The target is Hydrogenase-4 component A.

Target sequence: MNSFVVAAPNKCIGCRTCEVACVVAHSSENIFTSTKREIEFNPRLSVVKTAAVSAPIQCRHCEDAPCANACSEGCIVNKEGVIYINQRTCIGCKTCILACPFGAIEMAASYEGGEKKQQAGLKCDDGGKLCFKEKMVANKCDLCLGREGGPACMEVCPTDALRIVNSDVIAGAMREKRRRSVIIRDYSYL

Starting binder: QRREEFMRRFRELLEQFRENEEDEERREQLGQEFWNLYLENRHEIAPFLELFPEEFYELQKYFFFQ

Predicted structure:
Amino acid sequence: MNSFVVAAPNKCIGCRTCEVACVVAHSSENIFTSTKREIEFNPRLSVVKTAAVSAPIQCRHCEDAPCANACSEGCIVNKEGVIYINQRTCIGCKTCILACPFGAIEMAASYEGGEKKQQAGLKCDDGGKLCFKEKMVANKCDLCLGREGGPACMEVCPTDALRIVNSDVIAGAMREKRRRSVIIRDYSYL
Amino acid sequence: QRREEFMRRFRELLEQFRENEEDEERREQLGQEFWNLYLENRHEIAPFLELFPEEFYELQKYFFFQ
């Protein structure tokens, strides 16, 4: 069973530090120097603020992933319990974005060797000058797969609102709901 | 007390960061110091972050992306 990170809405304070940490964790360049200012700010989670609550929204790593089922190129696979996008084979069709029930997928610039990749043939008309269009790929939370410290968003949360949900957490929640159902059953119909 | 010390050190780092626009190595060091300072104090300063969430967000981006 795949794990995912989710926020307790009553703990999130809307500071968006998790978004910053996410970009830092996925950057291959040193982001502290001015020569690296071309790093795109493309967090893989997004804090949503409503009248009642705030919470970051990110990929749930679905067991039967709608994004993978929608991908015509087979780019989206289960890799070590993570629903993972192979961005190298992504054609940028955006179908996975529409398929995701959580809005957890965005388009992001593709990079190679620290530089933005260009499309092989498609050009833009920029003020009468033709330039190759930048390559855009689907981008989403990957649980920071391979990161020694685990998910960066959890690491930096000032209220510990972000928590990992794994099979043990789910089993525990189910047991508690079952216990509560027995204890507080309405017997008035008997 | 600890929140006040955080704010004092944070202001010092921000000022030094602004003063060293042309020194990439020094900016890298200051950015790392800022991040370490935040991580060491994140729970204690959460009430300040809640009061000024957009301001702190923009300042973090300044340290990391400027």
């Amino acid at each position: 069973m795949n794990s995912f990170v989710v926020a307790a809405p009553n703990k999130c304070i809307g500071c968006r530090t998790c978004e910053v940490a996410c970009v830092v964790a996925h950057s291959s360049e040193n982001i502290f120097t001015s020569t690296k200012r071309e790093i795109e700010f493309n967090p893989r989670l997004s804090v949503v603020k409503t009248a009642a609550v705030s919470a970051p929204i990110q990929c749930r790593h679905c067991e039967d992933a709608p994004c993978a089922n929608a991908c015509s190129e087979g780019c989206i696979v289960n890799k070590e319990g993570v629903i993972y996008i192979n961005q190298r084979t992504c054609i940028g069709c955006k179908t996975c974005i529409l398929a995701c029930p959580f809005g957890a997928i965005e388009m992001a610039a593709s990079y190679e060797g620290g530089e933005k990749k260009q499309q092989a043939g498609l050009k833009c008309d920029d003020g009468g000058k033709l330039c190759f269009k930048e390559k855009m790929v689907a981008n989403k939370c990957d649980l920071c797969l391979g990161r020694e410290g685990g998910p960066a968003c959890m690491e930096v949360c000032p209220t510990d609102a972000l928590r990992i949900v794994n099979s043990d957490v789910i089993a525990g929640a189910m047991r508690e709901k079952r216990r509560r159902s027995v204890i507080i059953r309405d017997y008035s119909y008997l | 007390q600890r929140r006040e010390e955080f704010m004092r050190r944070f202001r010092e780092l921000l000022e030094q960061f602004r003063e060293n626009e042309e020194d990439e190595e020094r900016r890298e060091q200051l950015g790392q110091e800022f991040w370490n300072l935040y991580l060491e104090n994140r729970h204690e300063i959460a009430p300040f972050l809640e009061l000024f969430p957009e301001e702190f967000y923009e300042l973090q981006k300044y340290f990391f992306f400027q």

All structures and binding changes described here are computational predictions, not experimental observations.

## Variant 1

How does R27V/R42E/L49Q/F64I compare with the starting binder?

It ranks far worse. R42E gives up backbone hydrogen bonds to target E155 and C157 and puts a negative charge where arginine paired with target D160. I64 keeps target I31 and F32 but loses V20 and V24. These losses probably outweigh removing a like charge near target R37 (R27V) and gaining a hydrogen bond to target T17 (L49Q).

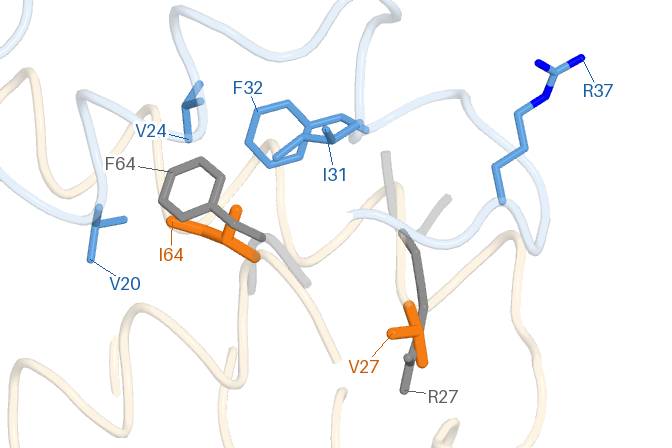
F64I and R27V near target V20, V24, I31, F32 and R37, with old side chains gray, new ones orange and target residues blue. Dashes in these pictures mark polar contacts in a single prediction; some don't hold up in repeat predictions, and the text doesn't count them.

## Variant 2

What does E24I do in the binder's second helix?

Predicted binding is essentially unchanged. Glutamate rests against target T33 and T35, while isoleucine touches only T33. The nonpolar side chain brings no apparent advantage, and the starting binder stays in place.

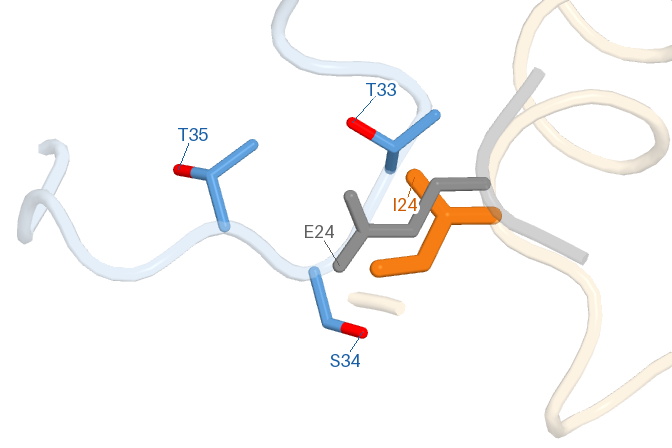
E24I beside target T33, S34 and T35.

## Variant 3

What happens with R42Y on its own?

Predicted affinity decreases. Tyrosine still lies against target V156 and P158 and hydrogen-bonds to the E155 backbone, but the C157 hydrogen bond and the D160 salt bridge disappear. This suggests that arginine's positive charge and hydrogen-bond donors matter more than bulk.

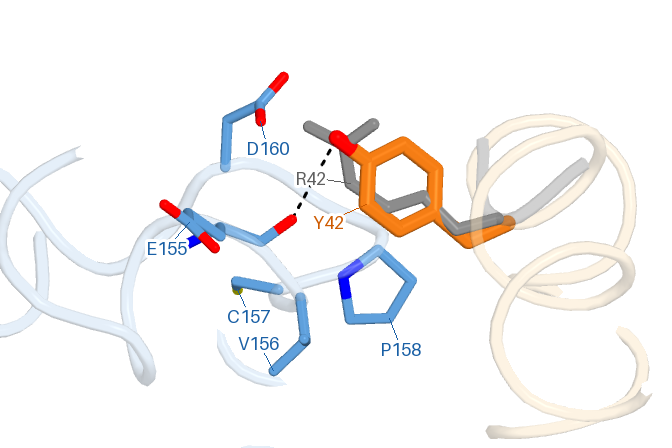
R42Y with target E155 through P158 and D160.

## Variant 4

How does the binder respond to E24S?

It ranks about the same. The short serine only grazes target F32 and T33, while binder Q32 picks up a contact with target F32. Since isoleucine is equally neutral, position 24 seems to contribute little.

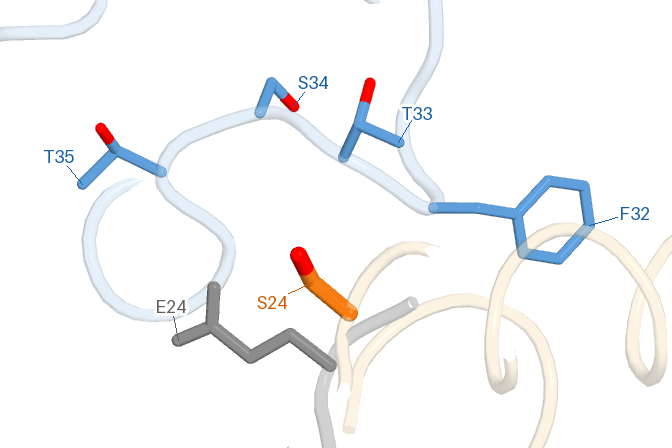
E24S beside target F32 through T35.

## Variant 5

What is the effect of Y38L/E50W/P53L/Y57E?

This variant ranks far lower, and its position on the target is uncertain, so its contacts cannot be read. Beforehand, binder Y38 hydrogen-bonds to the target V156 backbone, and binder Y57 covers target R16, V20 and F41. Losing both rings is a plausible cause, though the larger residues at 50 and 53, near target I13, could contribute.

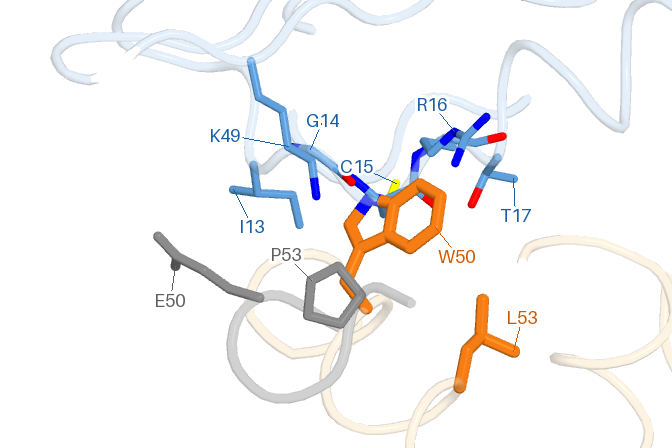
E50W and P53L, laid onto the earlier design's pose, near target I13 through T17 and K49.

## Variant 6

How does E28V, in the second helix, fare?

Predicted binding is improved. Glutamate hydrogen-bonds to target N30 and touches F32; valine gives up N30 and sits against target F32, T33 and T35. Binder Q32 and W35 also gain contact with target F32. A compact nonpolar group probably suits this aromatic neighbor better than a charge does. E28V is carried forward as the best design so far.

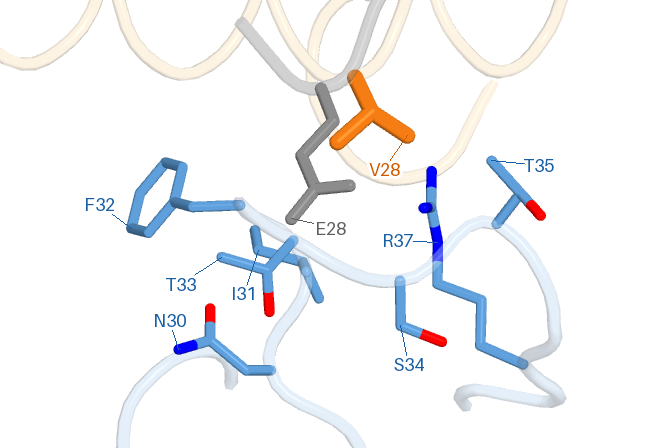
E28V with target N30 through T35 and R37.

## Variant 7

What follows from Q66N at the binder's C-terminus?

The ranking hardly moves. Glutamine has no lasting contact with the target, and the shorter asparagine merely brushes target K36, so little is gained or lost. The mutation is not kept.

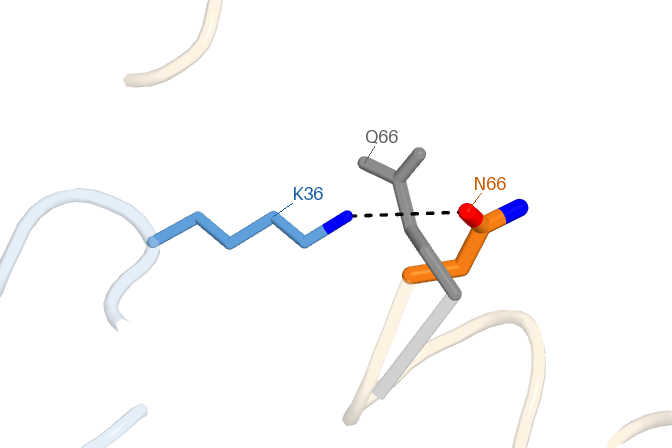
Q66N near target K36.

## Variant 8

Where does Y38K/A46I/Y57A/F64H rank?

It ranks far below the best design so far, with no reliable placement on the target. The mutations replace the binder rings that meet target V156 (Y38), R16 and F41 (Y57), and I31 and F32 (F64), and enlarge the alanine beside target P158. Lost nonpolar packing is a likely explanation, but no single mutation can be blamed.

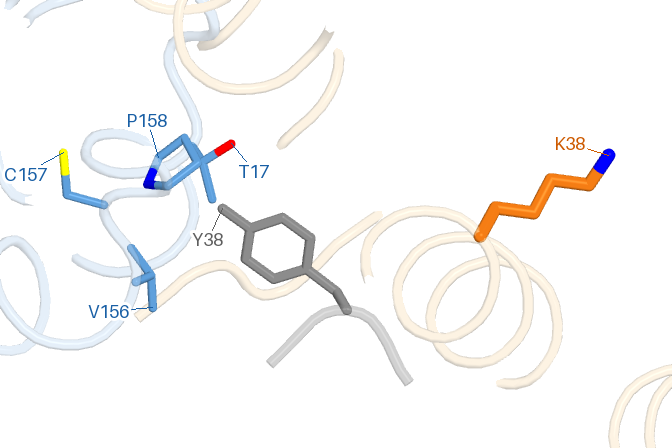
Y38K, laid onto the earlier design's pose, near target T17, V156, C157 and P158.

## Variant 9

What does L39G/A46V/P53Y/F64D do to the design?

It is expected to be a much weaker binder, and its bound arrangement is unresolved. Glycine removes the side chain touching target V156 and tends to destabilize helices. Aspartate brings a charge to a position facing target V20, I31 and F32. Either could be costly, as could the added bulk at binder positions 46 and 53.

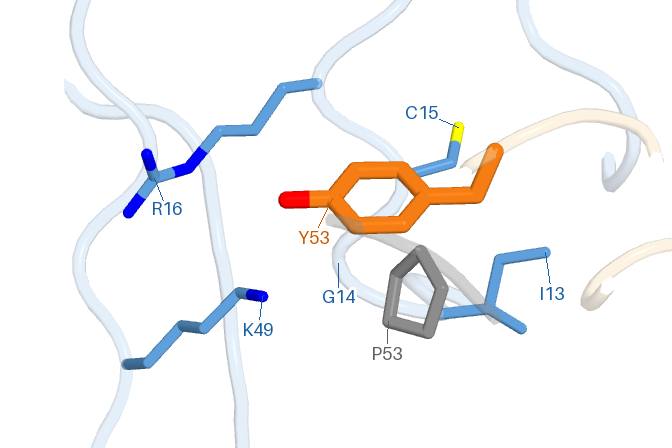
P53Y, laid onto the earlier design's pose, near target I13 through R16 and K49.

## Variant 10

How does Q60N/K61M/F64W/F65L, all in the third helix, compare?

Predicted affinity decreases sharply. The shorter N60 loses glutamine's hydrogen bond to target T17, and W64 loses the backbone hydrogen bond to target R37, while trading V20 for V24. Binder Y57 also stops hydrogen-bonding to target E19. M61 and L65 keep their predecessors' partners, including target F41, so the contacts only partly explain so large a drop.

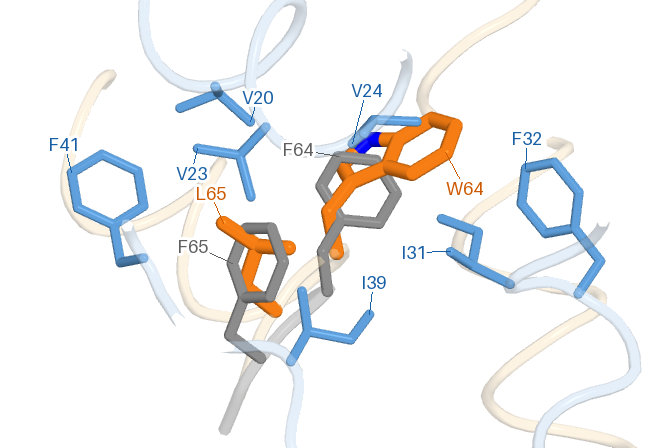
F64W and F65L among target V20, V23, V24, I31, F32, I39 and F41.

## Variant 11

What comes of R18L/V28E/P47G/P53W?

The design ranks far worse. V28E undoes the earlier gain and loses contact with target T35. W53 reaches target C15, R16 and K49, which proline scarcely approaches, but binder E54 loses its salt bridge to K49, and binder W35 and Q60 stop packing against target T17. The large ring may displace its neighbors. Binder positions 18 and 47 stay clear of the target.

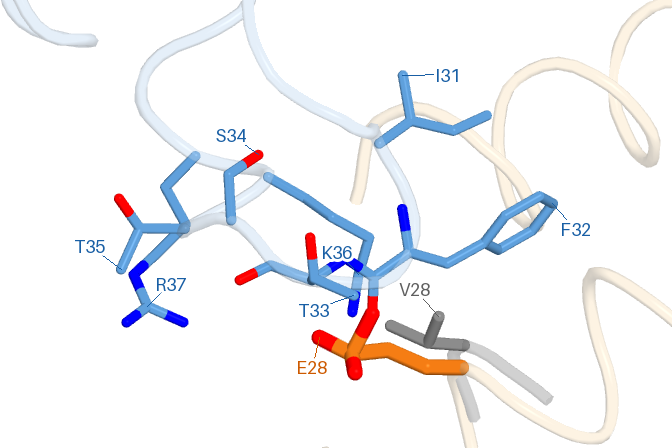
V28E beside target I31 through R37.

## Variant 12

What is predicted for L13F/V28Q/P53Q/L59F?

Predicted binding is reduced. Q53 adds hydrogen bonds to target K49 and the I13 backbone, but Q28 loses target T35, and binder W35 and Q60 again lose packing against target T17. Neither new phenylalanine settles against the target. The added hydrogen bonds apparently do not make up for the other changes.

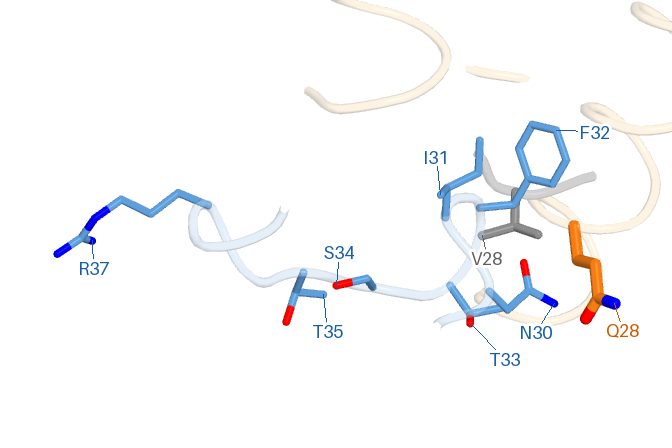
V28Q with target N30 through T35 and R37.

## Variant 13

How does E15Q/Y57F/K61Q/F64L perform?

It is expected to be a stronger binder. F57 loses the hydrogen bond to target E19 but keeps its ring against target R16, V20 and F41. Q61 still touches target F41, and Q15 lies off the interface. L64 retains target I31, F32 and the backbone hydrogen bond to R37; it lets go of V20, which binder W35 and F65 now reach.

The helices may fit more snugly around target V20, although no mutation can be credited alone. All four join E28V in the best design so far.

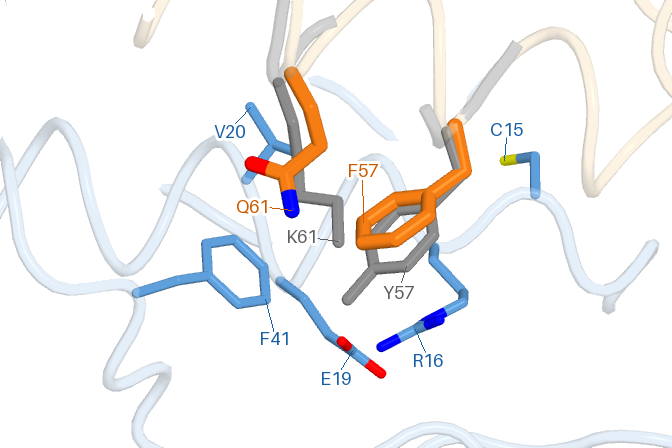
Y57F and K61Q with target C15, R16, E19, V20 and F41.

## Variant 14

What does the single mutation F65Q change?

The variant ranks lower. Phenylalanine covers target V20, V23, V24, I39 and F41, whereas glutamine holds on to none of them. Binder L64 also loses its backbone hydrogen bond to target R37. A polar amide appears to be a poor match for this hydrophobic patch.

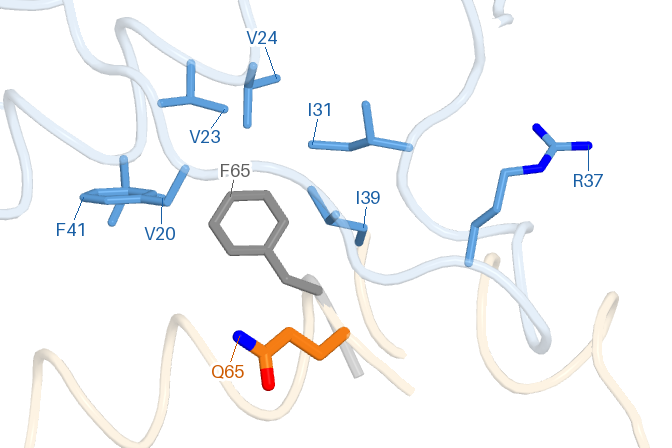
F65Q among target V20, V23, V24, I31, R37, I39 and F41.

## Variant 15

What is the result of H43V in the second helix?

Predicted affinity stays about level. Histidine hydrogen-bonds to target D160, while valine only skims target P158. The bond seems dispensable, perhaps because binder R42 already pairs with D160. The design keeps H43.

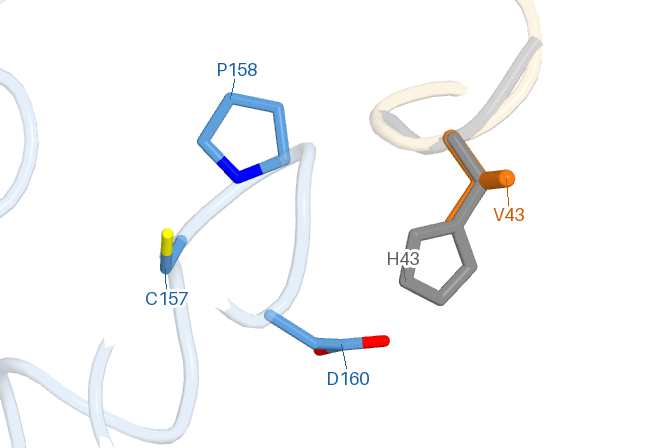
H43V near target C157, P158 and D160.

## Variant 16

How does Q32M/Y38V/F57Q/L64W rank?

It ranks far worse, with no dependable bound structure. The binder loses the Y38 ring against target T17 and V156 and the F57 ring against target R16, V20 and F41. Positions 32 and 64, both touching target F32, change as well. Removing the rings may be responsible, though tryptophan at 64 could also be too bulky.

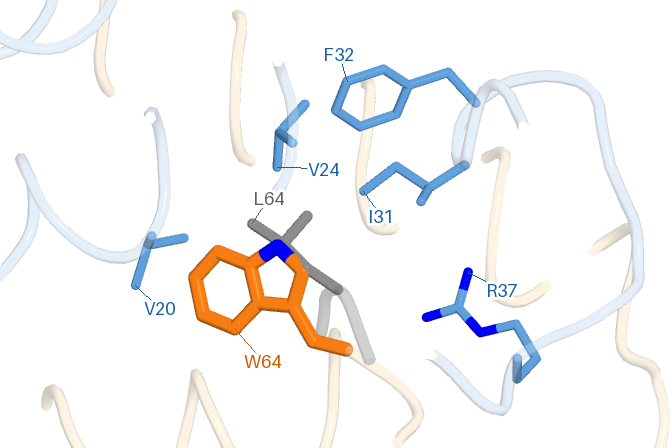
L64W, laid onto the earlier design's pose, near target V20, V24, I31, F32 and R37.

## Variant 17

What happens with V28F/W35S/P53E/F57E?

Predicted binding is greatly reduced, and where the binder would sit is unclear. Serine is too small to span target T17, V20, A21, F32 and V156 as binder W35 does, and F57E swaps another ring for a charge. These are likely causes, but their effects cannot be separated from those of V28F and P53E.

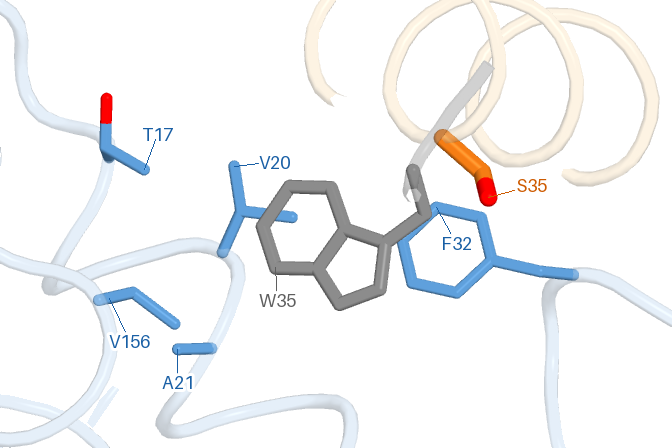
W35S with target T17, V20, A21, F32 and V156.

## The resulting design

The best design overall carries E15Q/E28V/Y57F/K61Q/F64L. It ranks far better than the starting binder, and its interface is predicted with confidence.

Final binder: QRREEFMRRFRELLQQFRENEEDEERRVQLGQEFWNLYLENRHEIAPFLELFPEEFFELQQYFLFQ

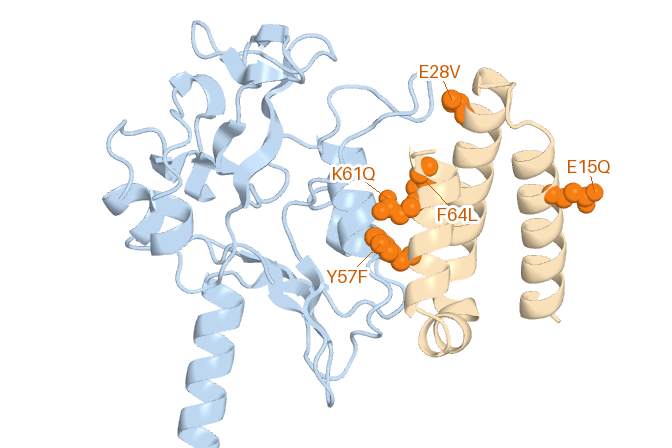
The final complex, with the target pale blue, the binder pale orange and side chains that differ from the start as orange spheres.

## What the predictions favor

The predictions favor hydrophobic coverage of target V20 and its surroundings by the binder's second and third helices. Single mutations give the clearest support: valine at binder position 28 against target F32, a large nonpolar residue such as phenylalanine at 65 against target V23, I39 and F41, and arginine at 42 for target D160 and the nearby backbone.

Combined mutations suggest keeping binder W35, Y38 and an aromatic ring at 57, along with leucine or phenylalanine at 64 and glutamine at 60 for its hydrogen bond to target T17. Binder positions 24, 43 and 66 tolerate the changes tried.

The predictions argue against removing the charge at 42, putting polar side chains at 28 or 65, and stripping away the central aromatic rings. Replacing binder P53 or placing tryptophan at 64 also looks risky, though neither is tested alone.